Nanobody design against an Hsp20/alpha crystallin family protein

The target is an Hsp20/alpha crystallin family protein from a Bryobacteraceae bacterium, possibly a single domain of it.

Target sequence: MTVFLFSAPRQVAEWSPAVDIYRTVNGWILKFDLAGVRLEDVHVHFGKRCVKLSGVRRDSMLEDFCTHYSMEITYSRFERTVDLPEDLDAVKSRLEYQDGILLVRITRREEKTNE

Starting nanobody, numbered sequentially: QVQLVESGGGLVQAGGSLRLSCAVSGRSLSRGIKGWFRQAPGKEREFVAGINGADGTRYVADSAKGRFTISRDNAKNSVYLQMDSLKPEDTALYYCAAGPPVTGPNPGDLDLYIYWGQGTQVTVSS

In silico complex, binder last:
């Protein structure tokens, strides 16, 4: 618990989404498993040599007559940082989101690939 | 899903003004990035203006700086482009686009936008 820092609210991430990283001829593909996450609750940050994913997975189940029996799915704040071995300031990035999978396609610029 | 519908285009004399509207229906992306892009015949689609939904930061392409203003109305789930001092070279099909909250890269990178509208035509006569 942070004793006095409340202007930049922070919750500890309890979940780190799985990611597959593909090296392609023109760059990279990052495939994040965000099952159950709404796109509006995802934040993608492109740093110099990393892609940082953060957000929250919300539990929408409302049931008055049940108790927890066995709970394995984490419905909480999440974070995942993927460090890459090259600078990302000279790349183009494409985002796709379907069926709980976020794809981040990173391609090198003009002398390489143009969208 | 998410649907974007542009309106407010039309024919206008050089020096005139238009206000484009983009209604977002379906699942809200209020915290996400929103942008206006345009495409003239035979040219590539280009960024015009964008707004970061999380902090309200606005971005305007150099070609539109000082003339165009992007704004939003979260209660109406809408994004607006006020276009003043219009020039014939502003003639294009204008698209509204939306994506998740993103920071780092230039918000004018069209590949960051996942959902796209059909476009509204703006024609500026001299």
């Amino acid at each position: 618990m942070t004793v006095f820092l409340f202007s930049a609210p922070r919750q500890v991430a309890e979940w780190s989404p799985a990611v597959d990283i593909y090296r392609t001829v023109n760059g990279w593909i990052l495939k994040f498993d965000l099952a159950g996450v709404r796109l509006e609750d995802v934040h993608v940050h492109f740093g110099k040599r990393c892609v940082k994913l953060s957000g929250v997975r919300r539990d929408s189940m409302l049931e008055d007559f049940c108790t927890h029996y066995s709970m394995e799915i984490t419905y909480s704040r999440f974070e995942r940082t993927v460090d890459l071995p090259e600078d990302l300031d000279a790349v183009k990035s494409r985002l796709e989101y379907q069926d709980g999978i976020l794809l981040v396609r990173i391609t090198r610029r003009e002398e390489k690939t143009n969208e | 899903q998410v649907q974007l519908v542009e309106s407010g285009g039309g024919l206008v004399q050089a020096g005139g003004s238009l206000r484009l509207s983009c209604a977002v229906s379906g699942r809200s992306l209020s915290r996400g990035i929103k942008g206006w892009f345009r495409q003239a015949p035979g040219k590539e689609r280009e960024f015009v203006a964008g707004i970061n939904g999380a902090d309200g930061t606005r971005y305007v392409a150099d070609s539109a700086k000082g003339r165009f203003t992007i704004s939003r109305d979260n209660a109406k789930n809408s994004v607006y482009l006020q276009m003043d001092s219009l020039k014939p070279e502003d003639t294009a099909l204008y698209y509204c686009a939306a994506g998740p909250p993103v920071t780092g890269p230039n918000p004018g990178d069209l590949d960051l936008y996942i959902y796209w509208g059909q476009g509204t035509q703006v024609t500026v006569s001299s």

All structures and outcomes here are computed rather than measured, and real binding may differ.

The first variant is G104F in the binder's CDR3, where glycine only grazes the target's His45 and Phe46. Predicted affinity is much lower, and the model finds no reliable binding arrangement. The loop may need glycine's small size or backbone freedom here.

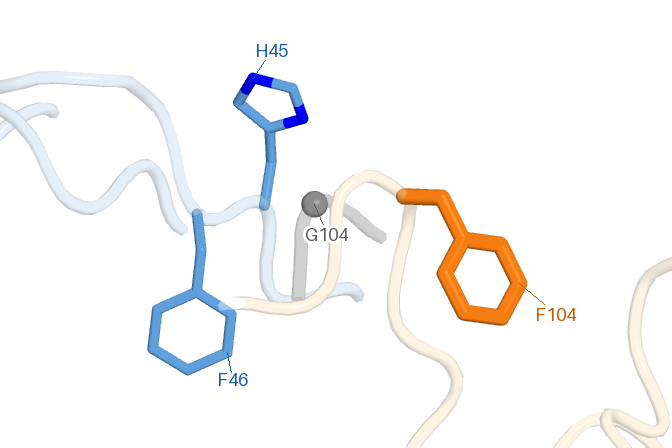
G104F beside target His45 and Phe46, with the old side chain gray, the new one orange and target residues blue. In every panel, a dashed line is a polar contact in that particular model; a bond that most other predictions lack is treated as absent in the text.

V102S changes a CDR3 valine that rests against the target's Phe46. Computed binding drops sharply, with no dependable placement of the binder. A small hydroxyl side chain is probably a poor substitute for a nonpolar one against this ring.

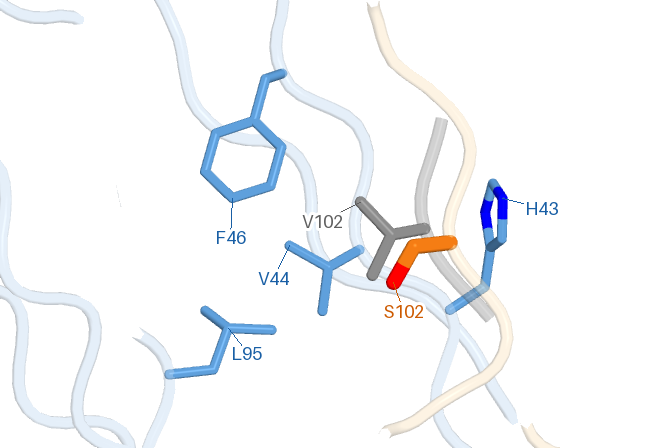
V102S with target His43, Val44, Phe46 and Leu95.

R27E reverses a charge in CDR1, where Arg27 lies against the target's Glu40 and its like-charged Arg38. The calculation strongly disfavors it and leaves the complex uncertain. Any relief near Arg38 may be outweighed by putting an acid next to Glu40.

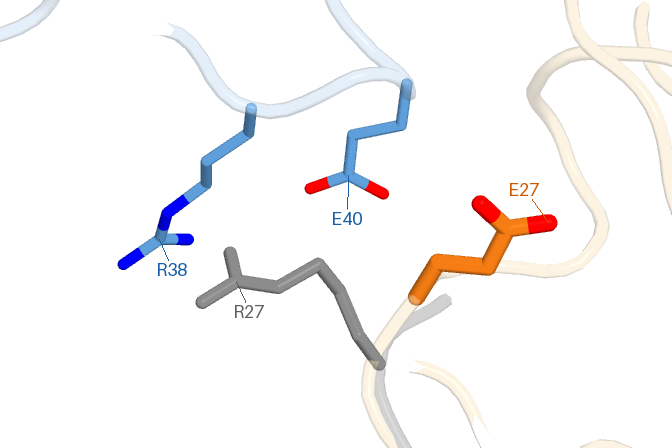
R27E near target Arg38 and Glu40.

D111S replaces a CDR3 aspartate that forms a salt bridge with the target's Arg94 and a backbone hydrogen bond with its Leu95. The variant comes out behind in the prediction. Its position on the target is unresolved, but losing the charge pair is a likely cause.

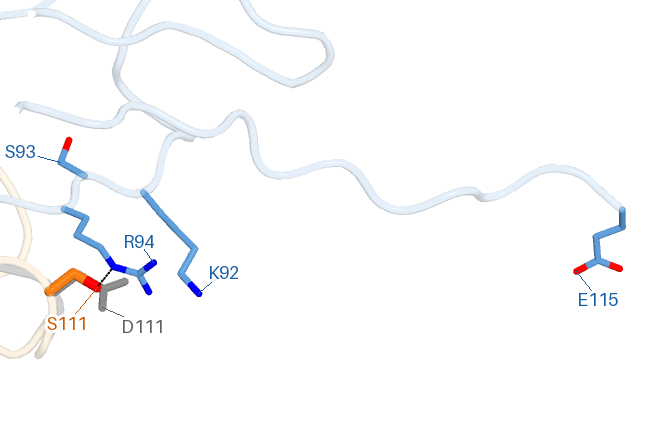
D111S with target Lys92, Ser93 and Arg94.

D111R gives the same partner of target Arg94 a positive charge. Predicted affinity is far lower, again without a trustworthy structure. Turning attraction into repulsion would explain a larger penalty than serine's. The starting design remains the parent.

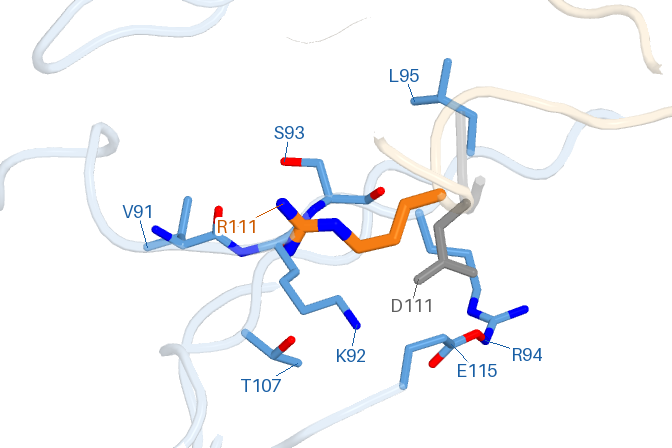
D111R laid onto the parent's pose, near target Lys92, Ser93, Arg94 and Leu95.

P101N/T103S alters the stretch of CDR3 that runs along a target strand. Pro101 touches the target's Val42 and His43 and bonds to the Val44 backbone. Thr103 hydrogen-bonds to target His43 and His45 and pairs its backbone with Val44 and Phe46. Computed binding goes up, and this variant becomes the parent. Ser103 keeps those hydrogen bonds, Asn101 adds a backbone bond to Val42, and CDR1 gains contacts with the target's Glu40. Unlike proline, asparagine has a backbone NH, which may extend the strand pairing, though neither edit is tested alone.

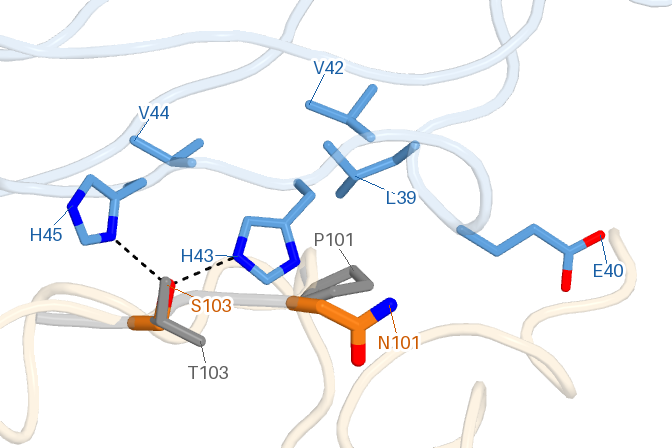
P101N/T103S along target Val42, His43, Val44 and His45.

R31W replaces a CDR1 arginine that forms salt bridges with the target's Glu40 and Asp41, close to its Arg38 and Arg58. It falls far behind in the prediction. Tryptophan lies against target Leu39 and Glu40 and bonds to the Leu39 backbone, but the salt bridges vanish, as do the hydrogen bonds from the binder's Leu29 and Ser30 to Glu40. The acidic pair seems to need a positive partner.

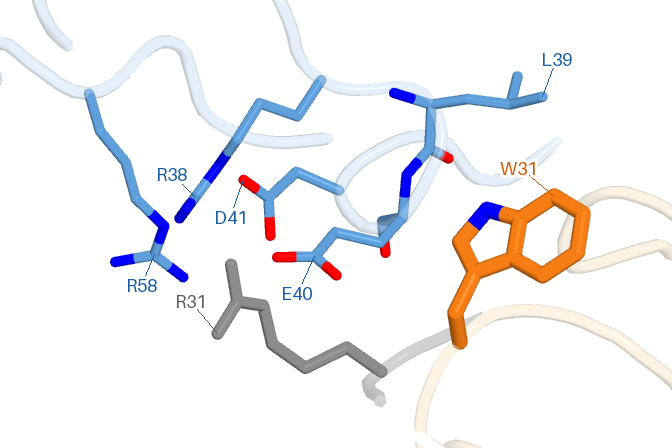
R31W among target Arg38, Leu39, Glu40, Asp41 and Arg58.

G104R puts a long, charged side chain on the glycine that skims target His45 and Phe46. Predicted affinity is lower. Arginine leans on Phe46 and reaches the backbone of target Leu88, while the binder's Ser103 loses its backbone bond to Phe46. As with phenylalanine, a large side chain may disturb the loop more than its contacts repay.

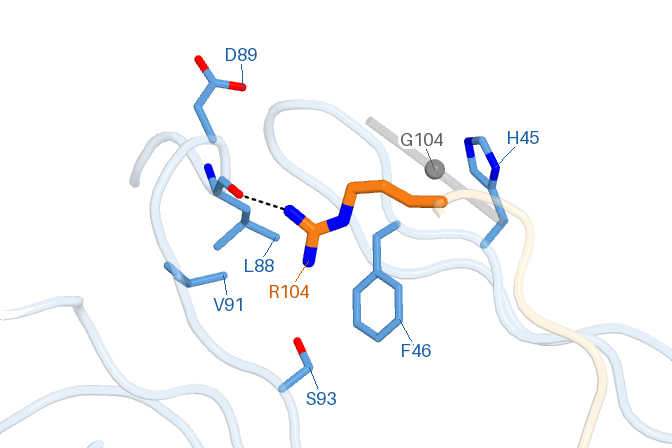
G104R with target His45, Phe46 and Leu88.

P105Y changes the next CDR3 residue, a proline lying against the target's Phe46. The calculation strongly favors it, and it is carried forward. Tyrosine contacts the same residue, and the binder's Leu29 loses its hydrogen bond to target Glu40. The contacts alone do not explain so large a gain, but an aromatic ring may cover Phe46 better, and removing proline may relax the loop.

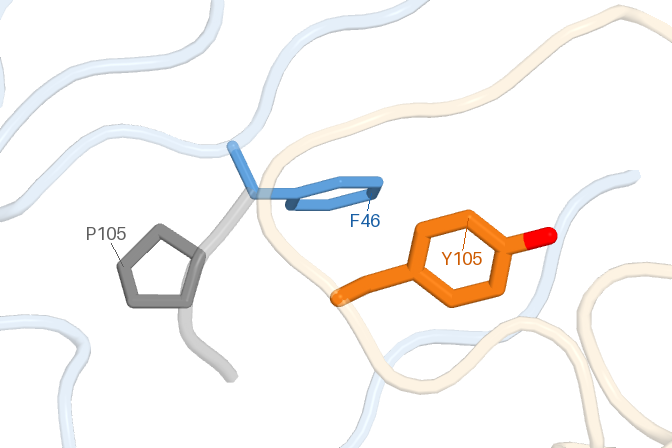
P105Y beside target Phe46, with the old binder laid onto the new pose.

V102L/I114L swaps two nonpolar CDR3 residues: Val102 touches target Phe46, and Ile114 sits against target Leu39, Leu95, Glu96 and Tyr97. Computed binding is essentially unchanged, and the parent is kept. Leu102 adds contact with target Val44, whereas Leu114 only brushes Leu39 and Leu95, and CDR1 loses two hydrogen bonds to Glu40. Gains and losses may cancel.

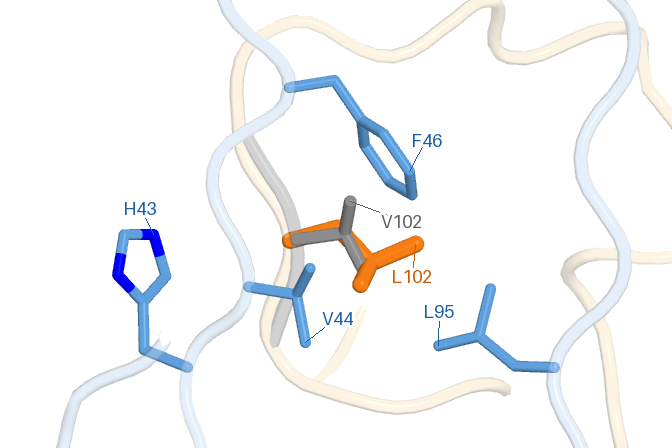
V102L, from the V102L/I114L variant, with target Val44, Phe46 and Leu95.

G32N adds a side chain where CDR1 makes only slight contact with the target's Glu40. Predicted affinity is much lower. Asparagine settles against Glu40, but the binder's Ser28 and Ser30 lose their hydrogen bonds to it. Glycine may permit the loop shape that supports those bonds.

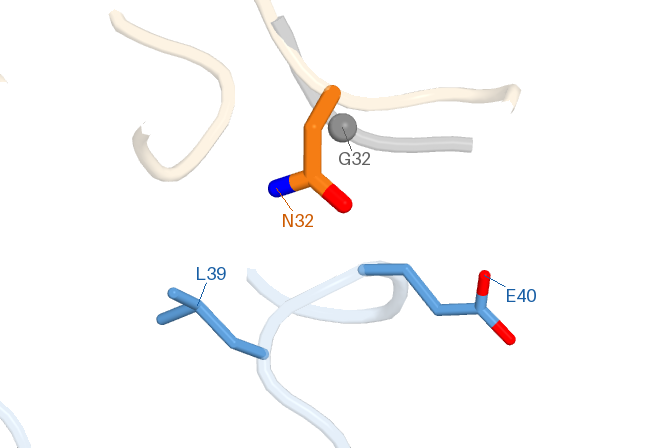
G32N near target Leu39 and Glu40.

P100Q replaces a CDR3 proline nestled among the target's Leu39, Val42 and Leu95. This variant is heavily disfavored by the calculation. Glutamine keeps both leucine contacts but loses Val42, and the same two CDR1 bonds to Glu40 disappear. A compact, rigid ring probably suits this hydrophobic patch better than a flexible amide.

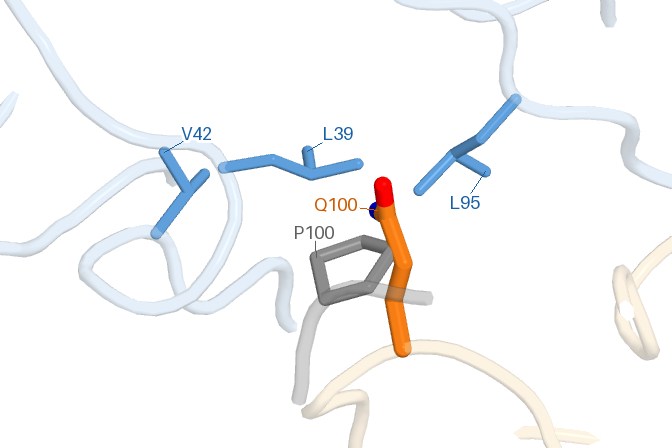
P100Q with target Leu39, Val42 and Leu95.

L29P/G104R combines a CDR1 edit, at a leucine that grazes target Glu40, with arginine at the CDR3 glycine beside target His45 and Phe46. Computed binding goes down steeply. Pro29 contacts Glu40 and Arg104 contacts His45, while the binder's Ser28 and Arg31 lose hydrogen bonds to Glu40. G104R is already unfavorable on an earlier parent, so the proline's share is unclear.

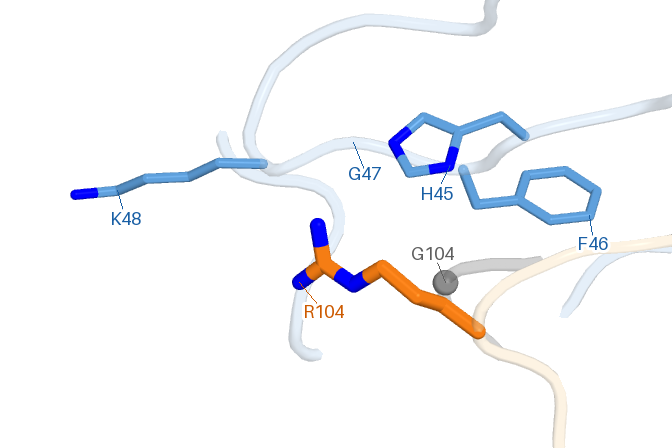
G104R, from the L29P/G104R variant, near target His45 and Phe46.

V102M/S103Q lengthens two CDR3 side chains: the valine on target Phe46 and the serine that hydrogen-bonds to target His43 and His45. The pair comes out far behind in the prediction. Methionine reaches target Val44 and Leu95 as well as Phe46. Glutamine keeps the backbone pairing but merely rests against the histidines, and CDR1 again loses bonds to Glu40. The missing histidine bonds are a plausible cause, although methionine may contribute.

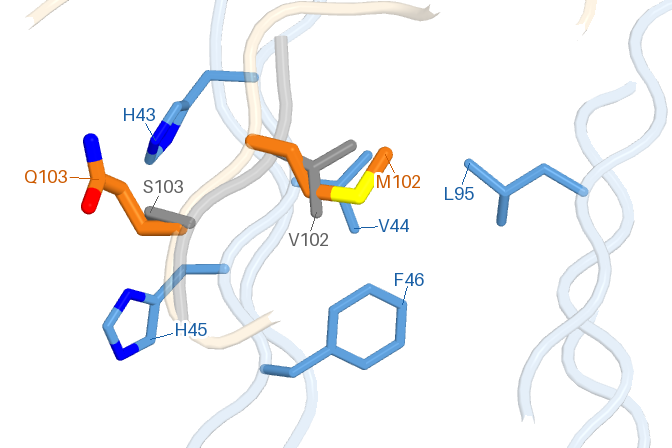
V102M/S103Q along target His43, Val44, His45, Phe46 and Leu95.

I33L changes a CDR1 residue with no consistent target contact. Predicted affinity is higher, and the variant becomes the parent. Leucine also stays off the target, and the only contact change brings the binder's Arg27 near target Arg38. That does not account for the gain, which may come indirectly from how the loops are supported.

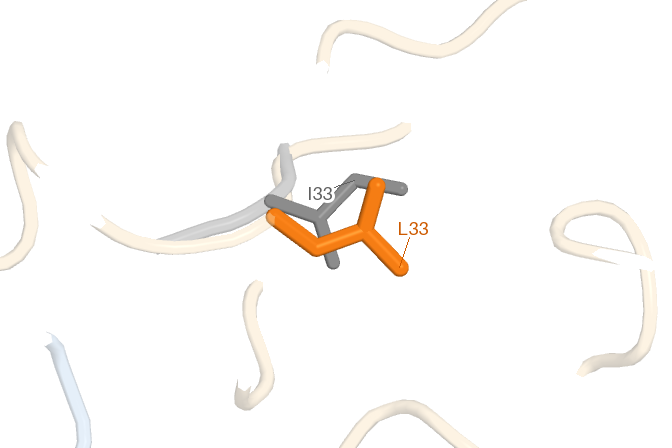
I33L, with no target residue close enough to draw.

D111G removes the CDR3 side chain that pairs with the target's Arg94. Computed binding goes down. The backbone bond to target Leu95 survives and a few contacts form elsewhere, but the salt bridge is gone. Together with serine and arginine at this position, this suggests that the negative charge matters.

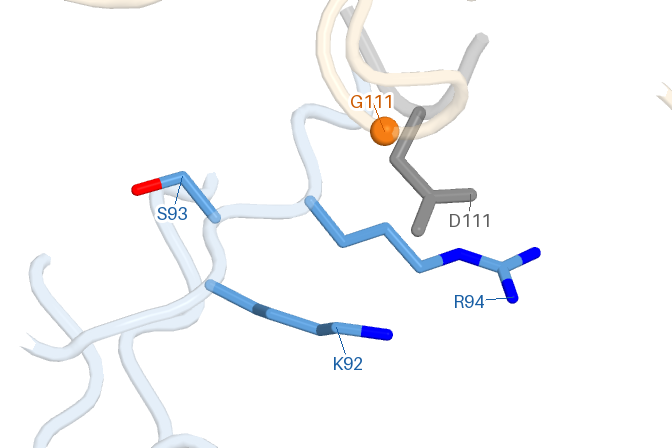
D111G with target Lys92, Ser93 and Arg94.

R58T changes the binder's own Arg58, in CDR2, which has no lasting contact with the target. The prediction puts it about level with the parent, and it is not kept. Threonine makes no steady contact either, consistent with a position outside the interface.

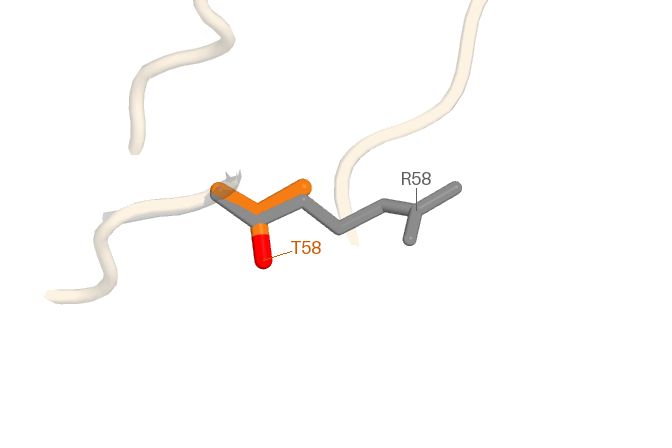
R58T, with no target residue within drawing range.

The best design carries I33L/P101N/T103S/P105Y. Its predicted affinity is much higher than the starting nanobody's, and its interface is modelled with confidence.

Final sequence: QVQLVESGGGLVQAGGSLRLSCAVSGRSLSRGLKGWFRQAPGKEREFVAGINGADGTRYVADSAKGRFTISRDNAKNSVYLQMDSLKPEDTALYYCAAGPNVSGYNPGDLDLYIYWGQGTQVTVSS

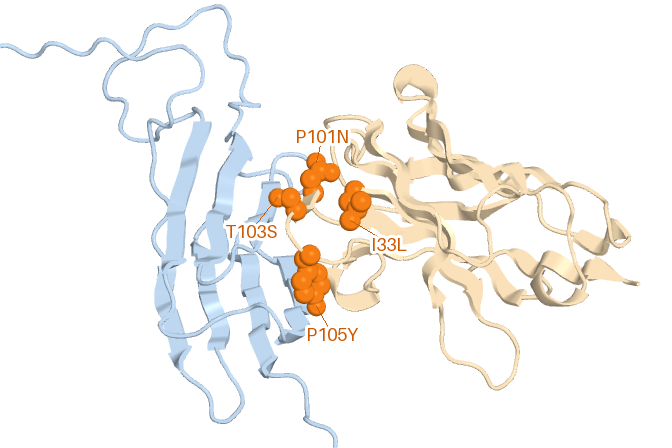
The final complex, with the target pale blue, the binder pale orange and the side chains changed from the start as orange spheres.

The predictions favor a CDR3 that pairs its backbone with the target strand from Val42 to Phe46. That pairing is best served here by Asn101 together with Ser103, whose small hydroxyl side chain bonds to target His43 and His45. Binder position 102 prefers a nonpolar residue, valine or possibly leucine, and position 104 does best as glycine. Tyrosine at 105 brings the largest single gain, and in the final model it lies against target Phe46, Lys92 and Ser93 and bonds to the Ser93 backbone.

The target's hydrophobic patch of Leu39, Val42 and Leu95 is covered by the binder's Pro100, helped by Leu112, Ile114 and Tyr115. Two charged sites complete the modelled interface: target Arg94 calls for an acid at binder position 111, and target Glu40 and Asp41 call for Arg31, with Ser28 and Ser30 adding hydrogen bonds to Glu40. Just off the interface, leucine is favored over isoleucine at binder position 33.

The calculations argue against losing either charge pairing, an acid at binder position 27, polar replacements at 100 or 102, and larger residues in place of Gly32 or Gly104. New side-chain contacts rarely make up for the hydrogen bonds and salt bridges they displace.